# Recognizing a charged surface on a DUF2087 protein

A surface that mixes charged side chains with exposed aromatic rings is a demanding one to bind. A partner must cover the nonpolar patches while compensating each polar group for the water it displaces. A DUF2087 domain-containing protein from Bacillales poses this problem to an antibody Fv. All structures and binding effects described here are computed, not measured.

Target sequence: MTFIISDKEREQTLKNLFRKGPDGPLDVFPSKEKRKFIVAEHLANRFEIGKAYSEREVNEILKRAYPDYATIRRFFIDYGLMERSYDGRTYMKTERK

Starting Fv: VH: QVQLQESGPGLVKPSETLSLTCTVSGFSISSFDWHWVRQAPGKGLEWLGVIDGDGRTDYNTPFTSRLTISVDTSKNQFSLKLSSVTAADTAVYYCARGLLPTIDHWGQGTLVTVSS VL: EIVLTQSPDFQSVTPKEKVTITCRASQSVFMNLHWYQQKPDQSPKLLIKHADLLMSGIPSRFSGSGSGTDFTLTINSLEAEDAATYYCQQTRNLPATFGQGTKLEIK

Predicted starting complex, target first:
Amino acid sequence: MTFIISDKEREQTLKNLFRKGPDGPLDVFPSKEKRKFIVAEHLANRFEIGKAYSEREVNEILKRAYPDYATIRRFFIDYGLMERSYDGRTYMKTERK
Amino acid sequence: QVQLQESGPGLVKPSETLSLTCTVSGFSISSFDWHWVRQAPGKGLEWLGVIDGDGRTDYNTPFTSRLTISVDTSKNQFSLKLSSVTAADTAVYYCARGLLPTIDHWGQGTLVTVSS
Amino acid sequence: EIVLTQSPDFQSVTPKEKVTITCRASQSVFMNLHWYQQKPDQSPKLLIKHADLLMSGIPSRFSGSGSGTDFTLTINSLEAEDAATYYCQQTRNLPATFGQGTKLEIK
């Protein structure tokens, strides 16, 4: 884990950035790296462990949350929240505690 | 349980082609990324290249002109050919499976010596 | 190409000691840094993926930390079977390069 994040900090960040509820759209993509991670971690919960996704399938799920879904997808890979095949055709959620 | 086993000639003459096959059991080769990695005696690990289940490849830069990795799904095998070898290509060669994005299963390794 | 530089190259250690091995990347690999153990005459074995995620079956005395360019593998209480060479690998960019290795021996 790159960041040390309290439960309170996580909850407040999500409340501020998902104003229509935690399952709704992301209002704005935050500028601070810790908050980007909190958002990405939350959005990763929309994916099932053990399921293989195509890039298109990942995009369809993320685009309901935010228009620039490619940035979020890149964050998933960069922060190890998802893994992908070398050719980028297959994505899988990383099992984290 | 996934098992990988390298096979091929242990001795190759300079300027010839090094050819190895990796036989995969326990998993379908079409579902993962498959790697070749080598290790010269007493040296560290050197990543050579990768092939996916669709046959798409990427090779480490020094090897792009000499290396071919291929897959035979009917035999559940993937292969390495390294042309124009020299003594510098003497190494233990490992085949390996990538479990997105890391290498989680390695073959036993096979020593290939390049010598006259 | 992303170059990984490990430190130290070699360390002779006493059982029960804490051992720290570092890996420095020439540019950020974010969390895409993985650690392998290779015992003499054996194939490498994945210990830790994504910098800090311990693989199933690996003893809890192993841990990893870091992100970006600076990474650490820690063995909290060294055991005799931990004598091996340890490699870091990055998978952020192809080629998926390895560090040069850190050899641990028992005093």

Numbering runs sequentially along each chain, following no antibody convention. Each round modifies the working design, the best so far, and swaps carry forward only where stated.

## Round 1: heavy-chain Thr57Val and Asp58Phe

Heavy-chain Thr57 makes no lasting contact, while Asp58 lies against target Tyr86 and hydrogen-bonds to it. Predicted affinity stays about level with the working design. Neither replacement engages the target, suggesting that the aspartate's hydrogen bond is dispensable.

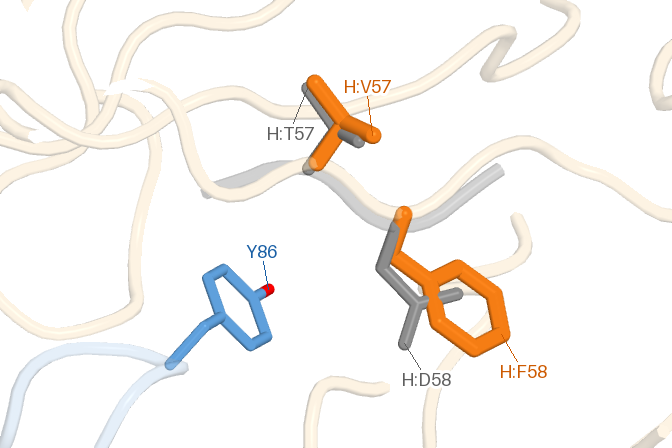
Heavy-chain Thr57Val and Asp58Phe, with old side chains gray, new ones orange and target Tyr86 blue. The close-ups each come from a single predicted structure, whose polar contacts are dashed; some don't hold up in repeat predictions, and the text doesn't count them.

## Round 2: light-chain Met31Arg

Light-chain Met31 touches target Met1, Thr2 and Tyr79, and its backbone hydrogen-bonds to that of target Asp78. The variant is predicted to bind less strongly. No reliable binding geometry emerges. A charged group may be ill suited to the packing that methionine provides.

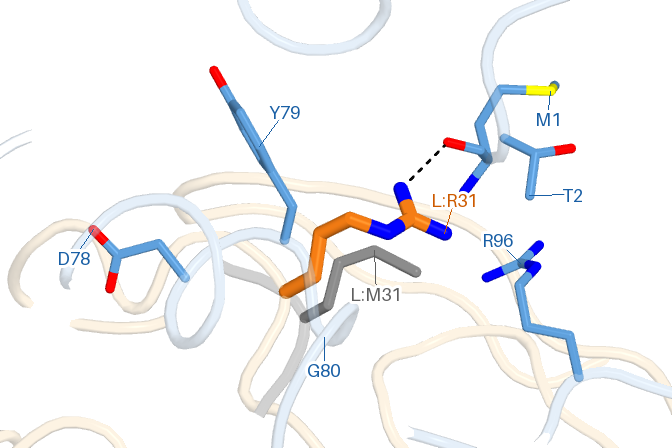
Light-chain Met31Arg beside target Met1, Thr2, Asp78 and Tyr79.

## Round 3: light-chain His50Arg and Leu94Tyr

Light-chain His50 touches target Gly80 and hydrogen-bonds to target Glu83; light-chain Leu94 rests on target Tyr86. The result is expected to be a worse binder. Its placement is uncertain, and either larger side chain could crowd the interface.

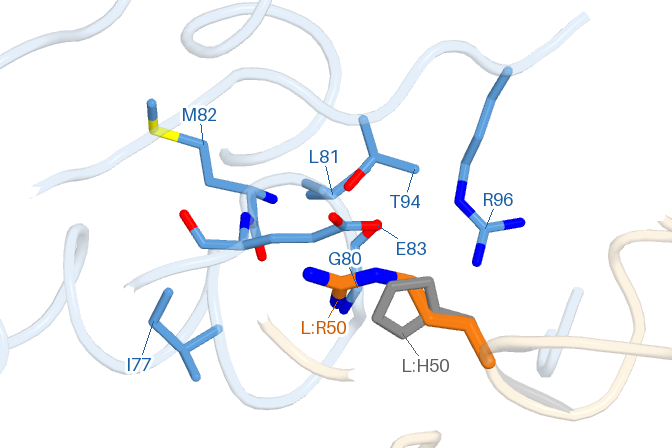
Light-chain His50Arg, overlaid on the earlier pose, near target Gly80 and Glu83.

## Round 4: light-chain His50Ser and Arg92His

Light-chain His50 hydrogen-bonds to target Glu83, and light-chain Arg92 forms a salt bridge with target Asp78. Applied to the working design, the swaps are predicted to disfavor binding. The complex is poorly defined, but both target carboxylates plausibly lose a partner.

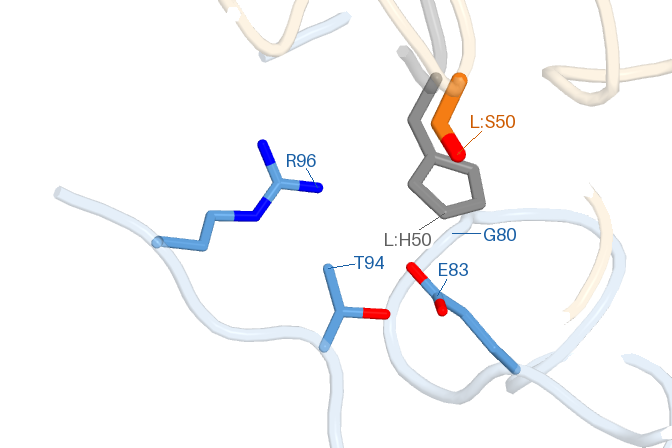
Light-chain His50Ser near target Gly80 and Glu83.

## Round 5: heavy-chain Arg56Ser and light-chain Phe30Thr

The arginine pairs with target Asp87 beside target Arg89, and the phenylalanine covers target Asp78 and Tyr79. Predicted affinity falls below that of the working design. No dependable pose results; the short replacements may sacrifice both a salt bridge and aromatic packing.

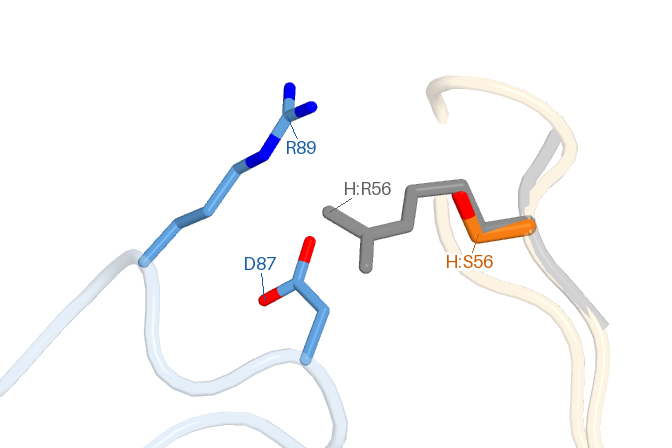
Heavy-chain Arg56Ser, overlaid on the earlier pose, with target Asp87 and Arg89.

## Round 6: light-chain Asn32His and Lys49Asn

Light-chain Asn32 grazes target Ile77 and Asp78, while framework Lys49 forms a salt bridge with target Glu83. This variant is expected to bind more weakly. Its contacts are unresolved, leaving added bulk and lost charge as possible causes.

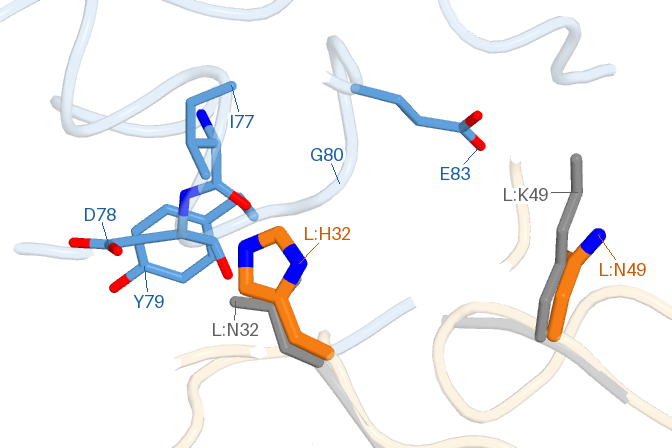
Light-chain Asn32His and Lys49Asn, overlaid on the earlier pose, with target Ile77, Asp78 and Glu83.

## Round 7: heavy-chain Arg56Ser and light-chain Phe30Lys

The swaps again replace the arginine paired with target Asp87 and the ring over target Asp78 and Tyr79. This is predicted to be a poorer binder. No clear pose emerges, and any attraction between lysine and target Asp78 seems insufficient compensation.

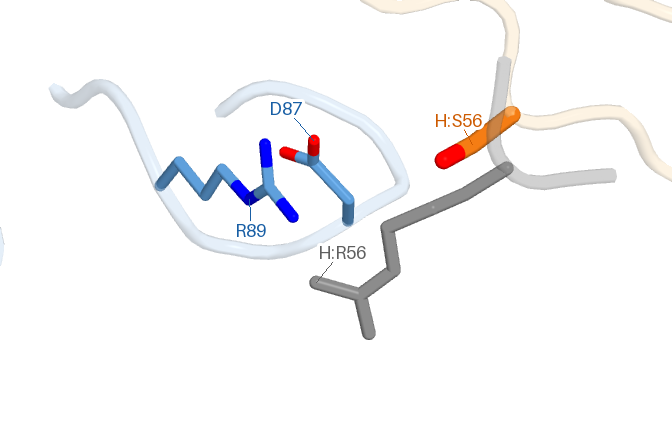
Heavy-chain Arg56Ser beside target Asp87 and Arg89.

## Round 8: heavy-chain Asp33Phe and light-chain Ala96Gly

The aspartate, in CDR-H1, touches target Ser85 and hydrogen-bonds to the backbone of target Tyr86. The alanine, in CDR-L3, has no stable contact. Together the swaps are predicted to favor binding greatly, and both enter the working design.

The new phenylalanine lies against target Ser85. Target Tyr86 gains a hydrogen bond from the glycine backbone and trades its contact with heavy-chain Val50 for heavy-chain Trp47. Removing a charge and a methyl group may let this target loop settle better, though neither swap can be credited alone.

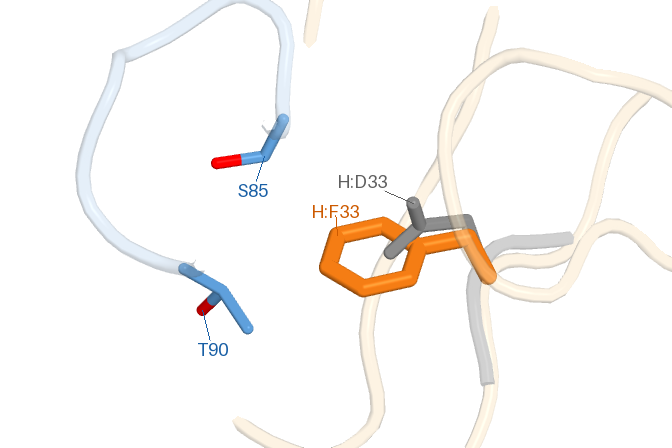
Heavy-chain Asp33Phe near target Ser85 and Thr90, with the earlier binder overlaid on the variant's pose.

## Round 9: light-chain Phe30Arg and Asn32Tyr

In CDR-L1, the phenylalanine contacts target Asp78, and the asparagine now hydrogen-bonds to the backbone of target Ile77. Predicted affinity drops sharply. The variant cannot be placed reliably; tyrosine may be too large here, and losing the phenyl ring may also matter.

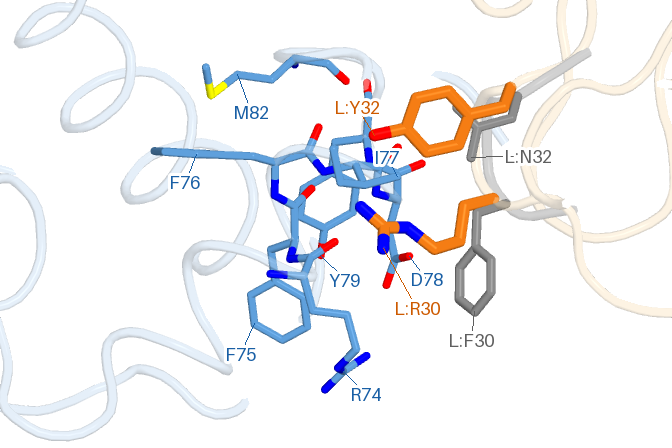
Light-chain Phe30Arg and Asn32Tyr, overlaid on the earlier pose, with target Ile77, Asp78 and Tyr79.

## Round 10: light-chain Phe30Ile and Arg92Lys

Both original residues meet target Asp78, one by packing and the other through a salt bridge. The variant is predicted to bind far less strongly. Isoleucine still covers target Asp78 and reaches target Tyr79, but lysine only brushes the aspartate. The lost salt bridge is a likely cause: lysine keeps the charge but lacks arginine's reach and forked hydrogen-bonding head.

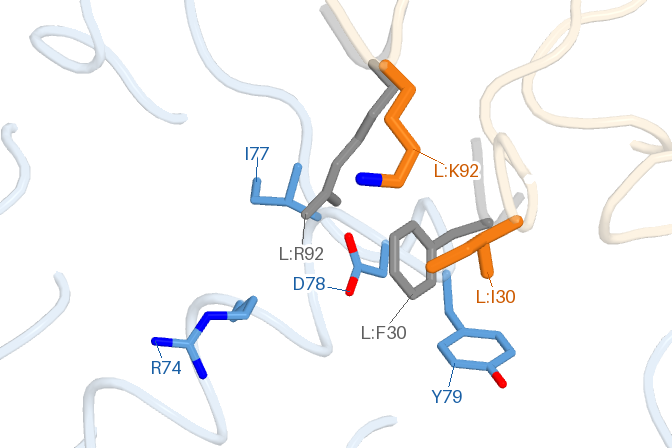
Light-chain Phe30Ile and Arg92Lys around target Asp78 and Tyr79.

## Round 11: heavy-chain Leu99Glu and light-chain Leu94Ile

Heavy-chain Leu99 skims target Met92, and light-chain Leu94 rests on target Tyr86. As modelled, the result is a much worse binder. Isoleucine keeps the tyrosine contact, while glutamate finds no partner. An uncompensated acid near target Glu83 may be the larger cost.

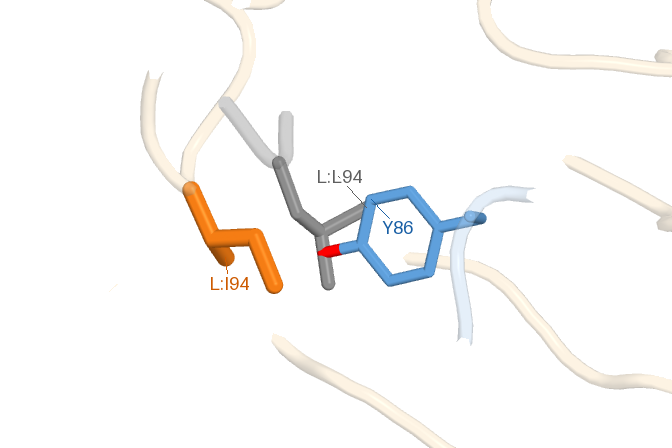
Light-chain Leu94Ile beside target Tyr86.

## Round 12: light-chain Phe30Leu and Leu94Trp

The original side chains lie against target Asp78 and Tyr86, respectively. In the working design, these swaps are expected to disfavor binding strongly. No trustworthy geometry emerges, although tryptophan could crowd the tyrosine and leucine may substitute poorly for a flat ring.

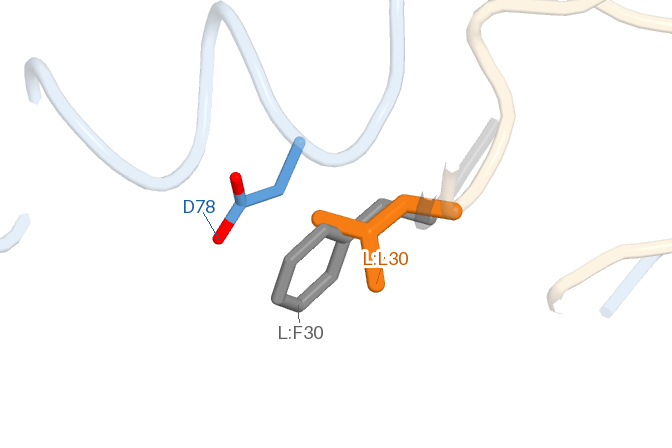
Light-chain Phe30Leu beside target Asp78.

## Round 13: heavy-chain Pro101Arg

This CDR-H3 proline touches target Tyr86. Predicted affinity improves, and the swap joins the working design.

Arginine keeps that contact and hydrogen-bonds to the backbone of target Arg84 and Ser85. Its own backbone bonds to target Glu83, as does that of heavy-chain Leu100. Proline has no backbone NH, so the swap adds donors in both main chain and side chain. These apparently outweigh the nearby positive charge of target Arg84 and the loss of the light-chain Gly96 hydrogen bond.

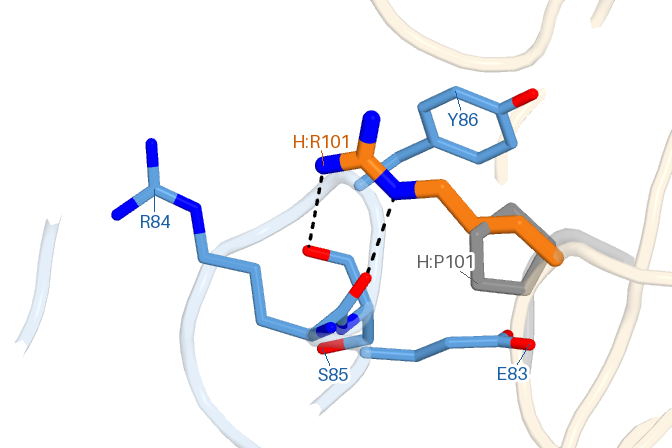
Heavy-chain Pro101Arg with target Glu83, Arg84, Ser85 and Tyr86.

## Round 14: heavy-chain Asp52Asn and light-chain Asp52Asn

The heavy-chain aspartate has no persistent contact; its light-chain counterpart forms a salt bridge with target Arg96. The variant is predicted to bind more strongly, and both swaps are kept.

The heavy-chain asparagine stays unengaged, and the light-chain one merely grazes target Thr2. Elsewhere, heavy-chain Phe32 reaches target Met92, and heavy-chain Arg56 hydrogen-bonds to target Thr90. The swapped residues' own contacts do not explain the gain, though less negative charge may suit a site with several acids.

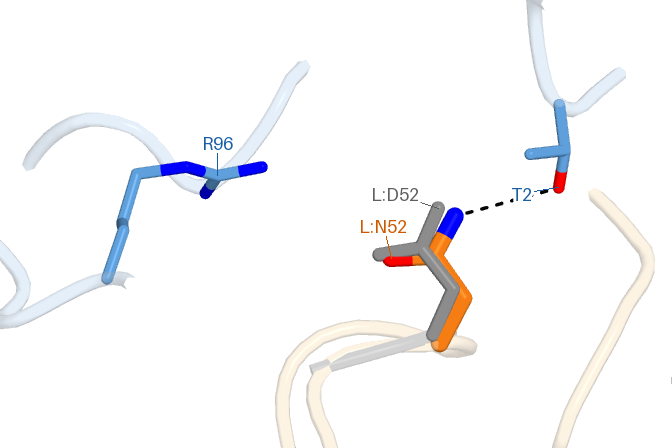
Light-chain Asp52Asn near target Thr2 and Arg96.

## Round 15: heavy-chain Leu99Asn and light-chain Arg92Trp

The leucine now lies against target Glu83 and Met92, and the arginine pairs with target Asp78. Computed affinity diminishes greatly. Asparagine scarcely reaches the leucine's partners, and tryptophan touches the aspartate without balancing its charge. Both losses plausibly contribute.

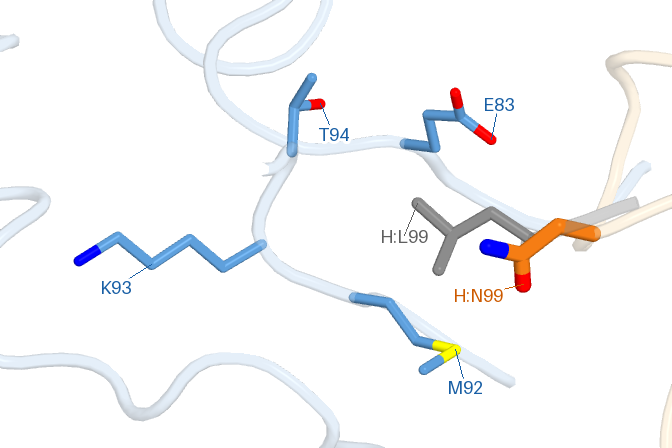
Heavy-chain Leu99Asn near target Glu83 and Met92.

## Round 16: heavy-chain Phe33Ser and Arg56Tyr

The phenylalanine covers target Ser85 and Thr90, while the arginine bonds to target Asp87 and Thr90. This variant is expected to be a weaker binder. Serine makes no lasting contact, and tyrosine leans on target Tyr86 and Asp87, apparently without repaying the lost packing and salt bridge.

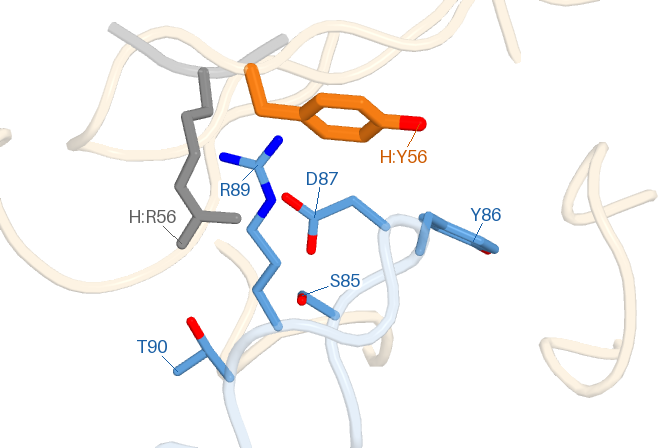
Heavy-chain Arg56Tyr with target Tyr86, Asp87, Arg89 and Thr90.

## Round 17: heavy-chain Leu100Thr

This CDR-H3 leucine spans target Glu83 to Ser85 and Thr90 to Met92. The swap is predicted to be roughly neutral for binding and is not kept. Threonine touches fewer residues but adds hydrogen bonds to target Glu83 and the backbone of target Arg84, which seem to offset the reduced packing.

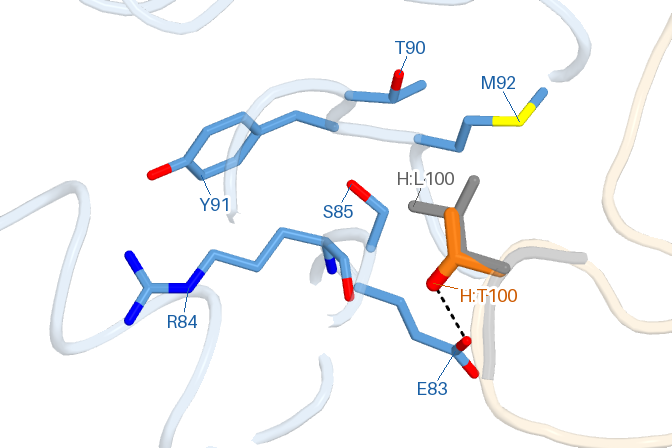
Heavy-chain Leu100Thr among target Glu83, Arg84, Ser85 and Met92.

## Round 18: heavy-chain Asp58Asn and light-chain Phe30Glu

The aspartate touches target Tyr86 near target Asp87, and the phenylalanine rests on target Asp78. The variant is expected to bind much less strongly. Its pose is uncertain. Since round 1 tolerates losing heavy-chain Asp58, suspicion falls on placing glutamate beside a target carboxylate.

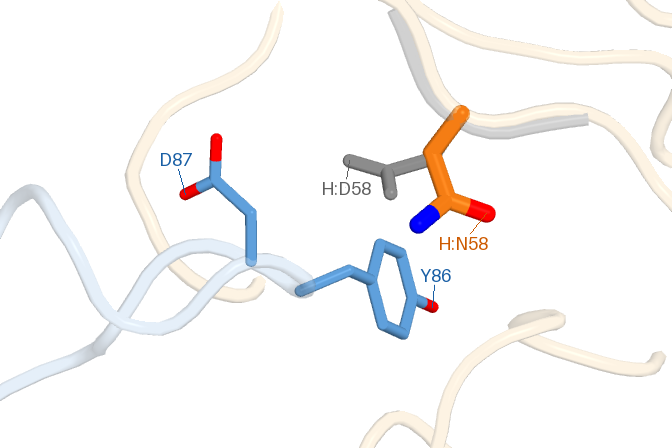
Heavy-chain Asp58Asn, overlaid on the earlier pose, with target Tyr86 and Asp87.

## The resulting design

The best design carries heavy-chain Asp33Phe, Asp52Asn and Pro101Arg with light-chain Asp52Asn and Ala96Gly. It is predicted to bind far better than the starting Fv, through a confidently modelled interface.

Final Fv: VH: QVQLQESGPGLVKPSETLSLTCTVSGFSISSFFWHWVRQAPGKGLEWLGVINGDGRTDYNTPFTSRLTISVDTSKNQFSLKLSSVTAADTAVYYCARGLLRTIDHWGQGTLVTVSS VL: EIVLTQSPDFQSVTPKEKVTITCRASQSVFMNLHWYQQKPDQSPKLLIKHANLLMSGIPSRFSGSGSGTDFTLTINSLEAEDAATYYCQQTRNLPGTFGQGTKLEIK

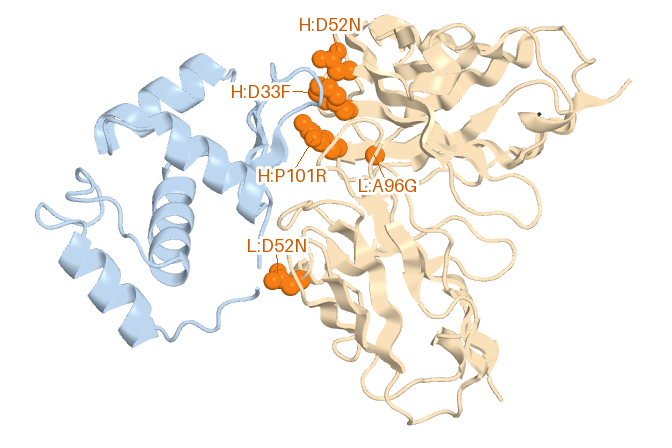
The final complex, with the target pale blue, the binder pale orange and the changed side chains as orange spheres.

## What the target asks of a binder

Along target Glu83 to Ser85, the predictions favor hydrogen-bond donors, supplied by heavy-chain Arg101 and Thr102, the CDR-H3 backbone and light-chain His50. Heavy-chain position 100 accepts leucine or threonine. Nonpolar side chains surround this core: heavy-chain Phe33 on target Ser85 and Thr90, heavy-chain Phe32 and Leu99 on target Met92, and heavy-chain Trp47 and light-chain Leu94 on target Tyr86.

On the flanks, the predictions favor arginine at light-chain 92 and heavy-chain 56, facing target Asp78 and Asp87, with light-chain Phe30, Met31 and Asn32 preserved against target Ile77 to Tyr79.

They argue against removing those arginines, enlarging light-chain 32 or 94, or introducing charge at light-chain 30 or 31 or heavy-chain 99. Most of these cautions rest on paired swaps, so the share due to each position remains an inference.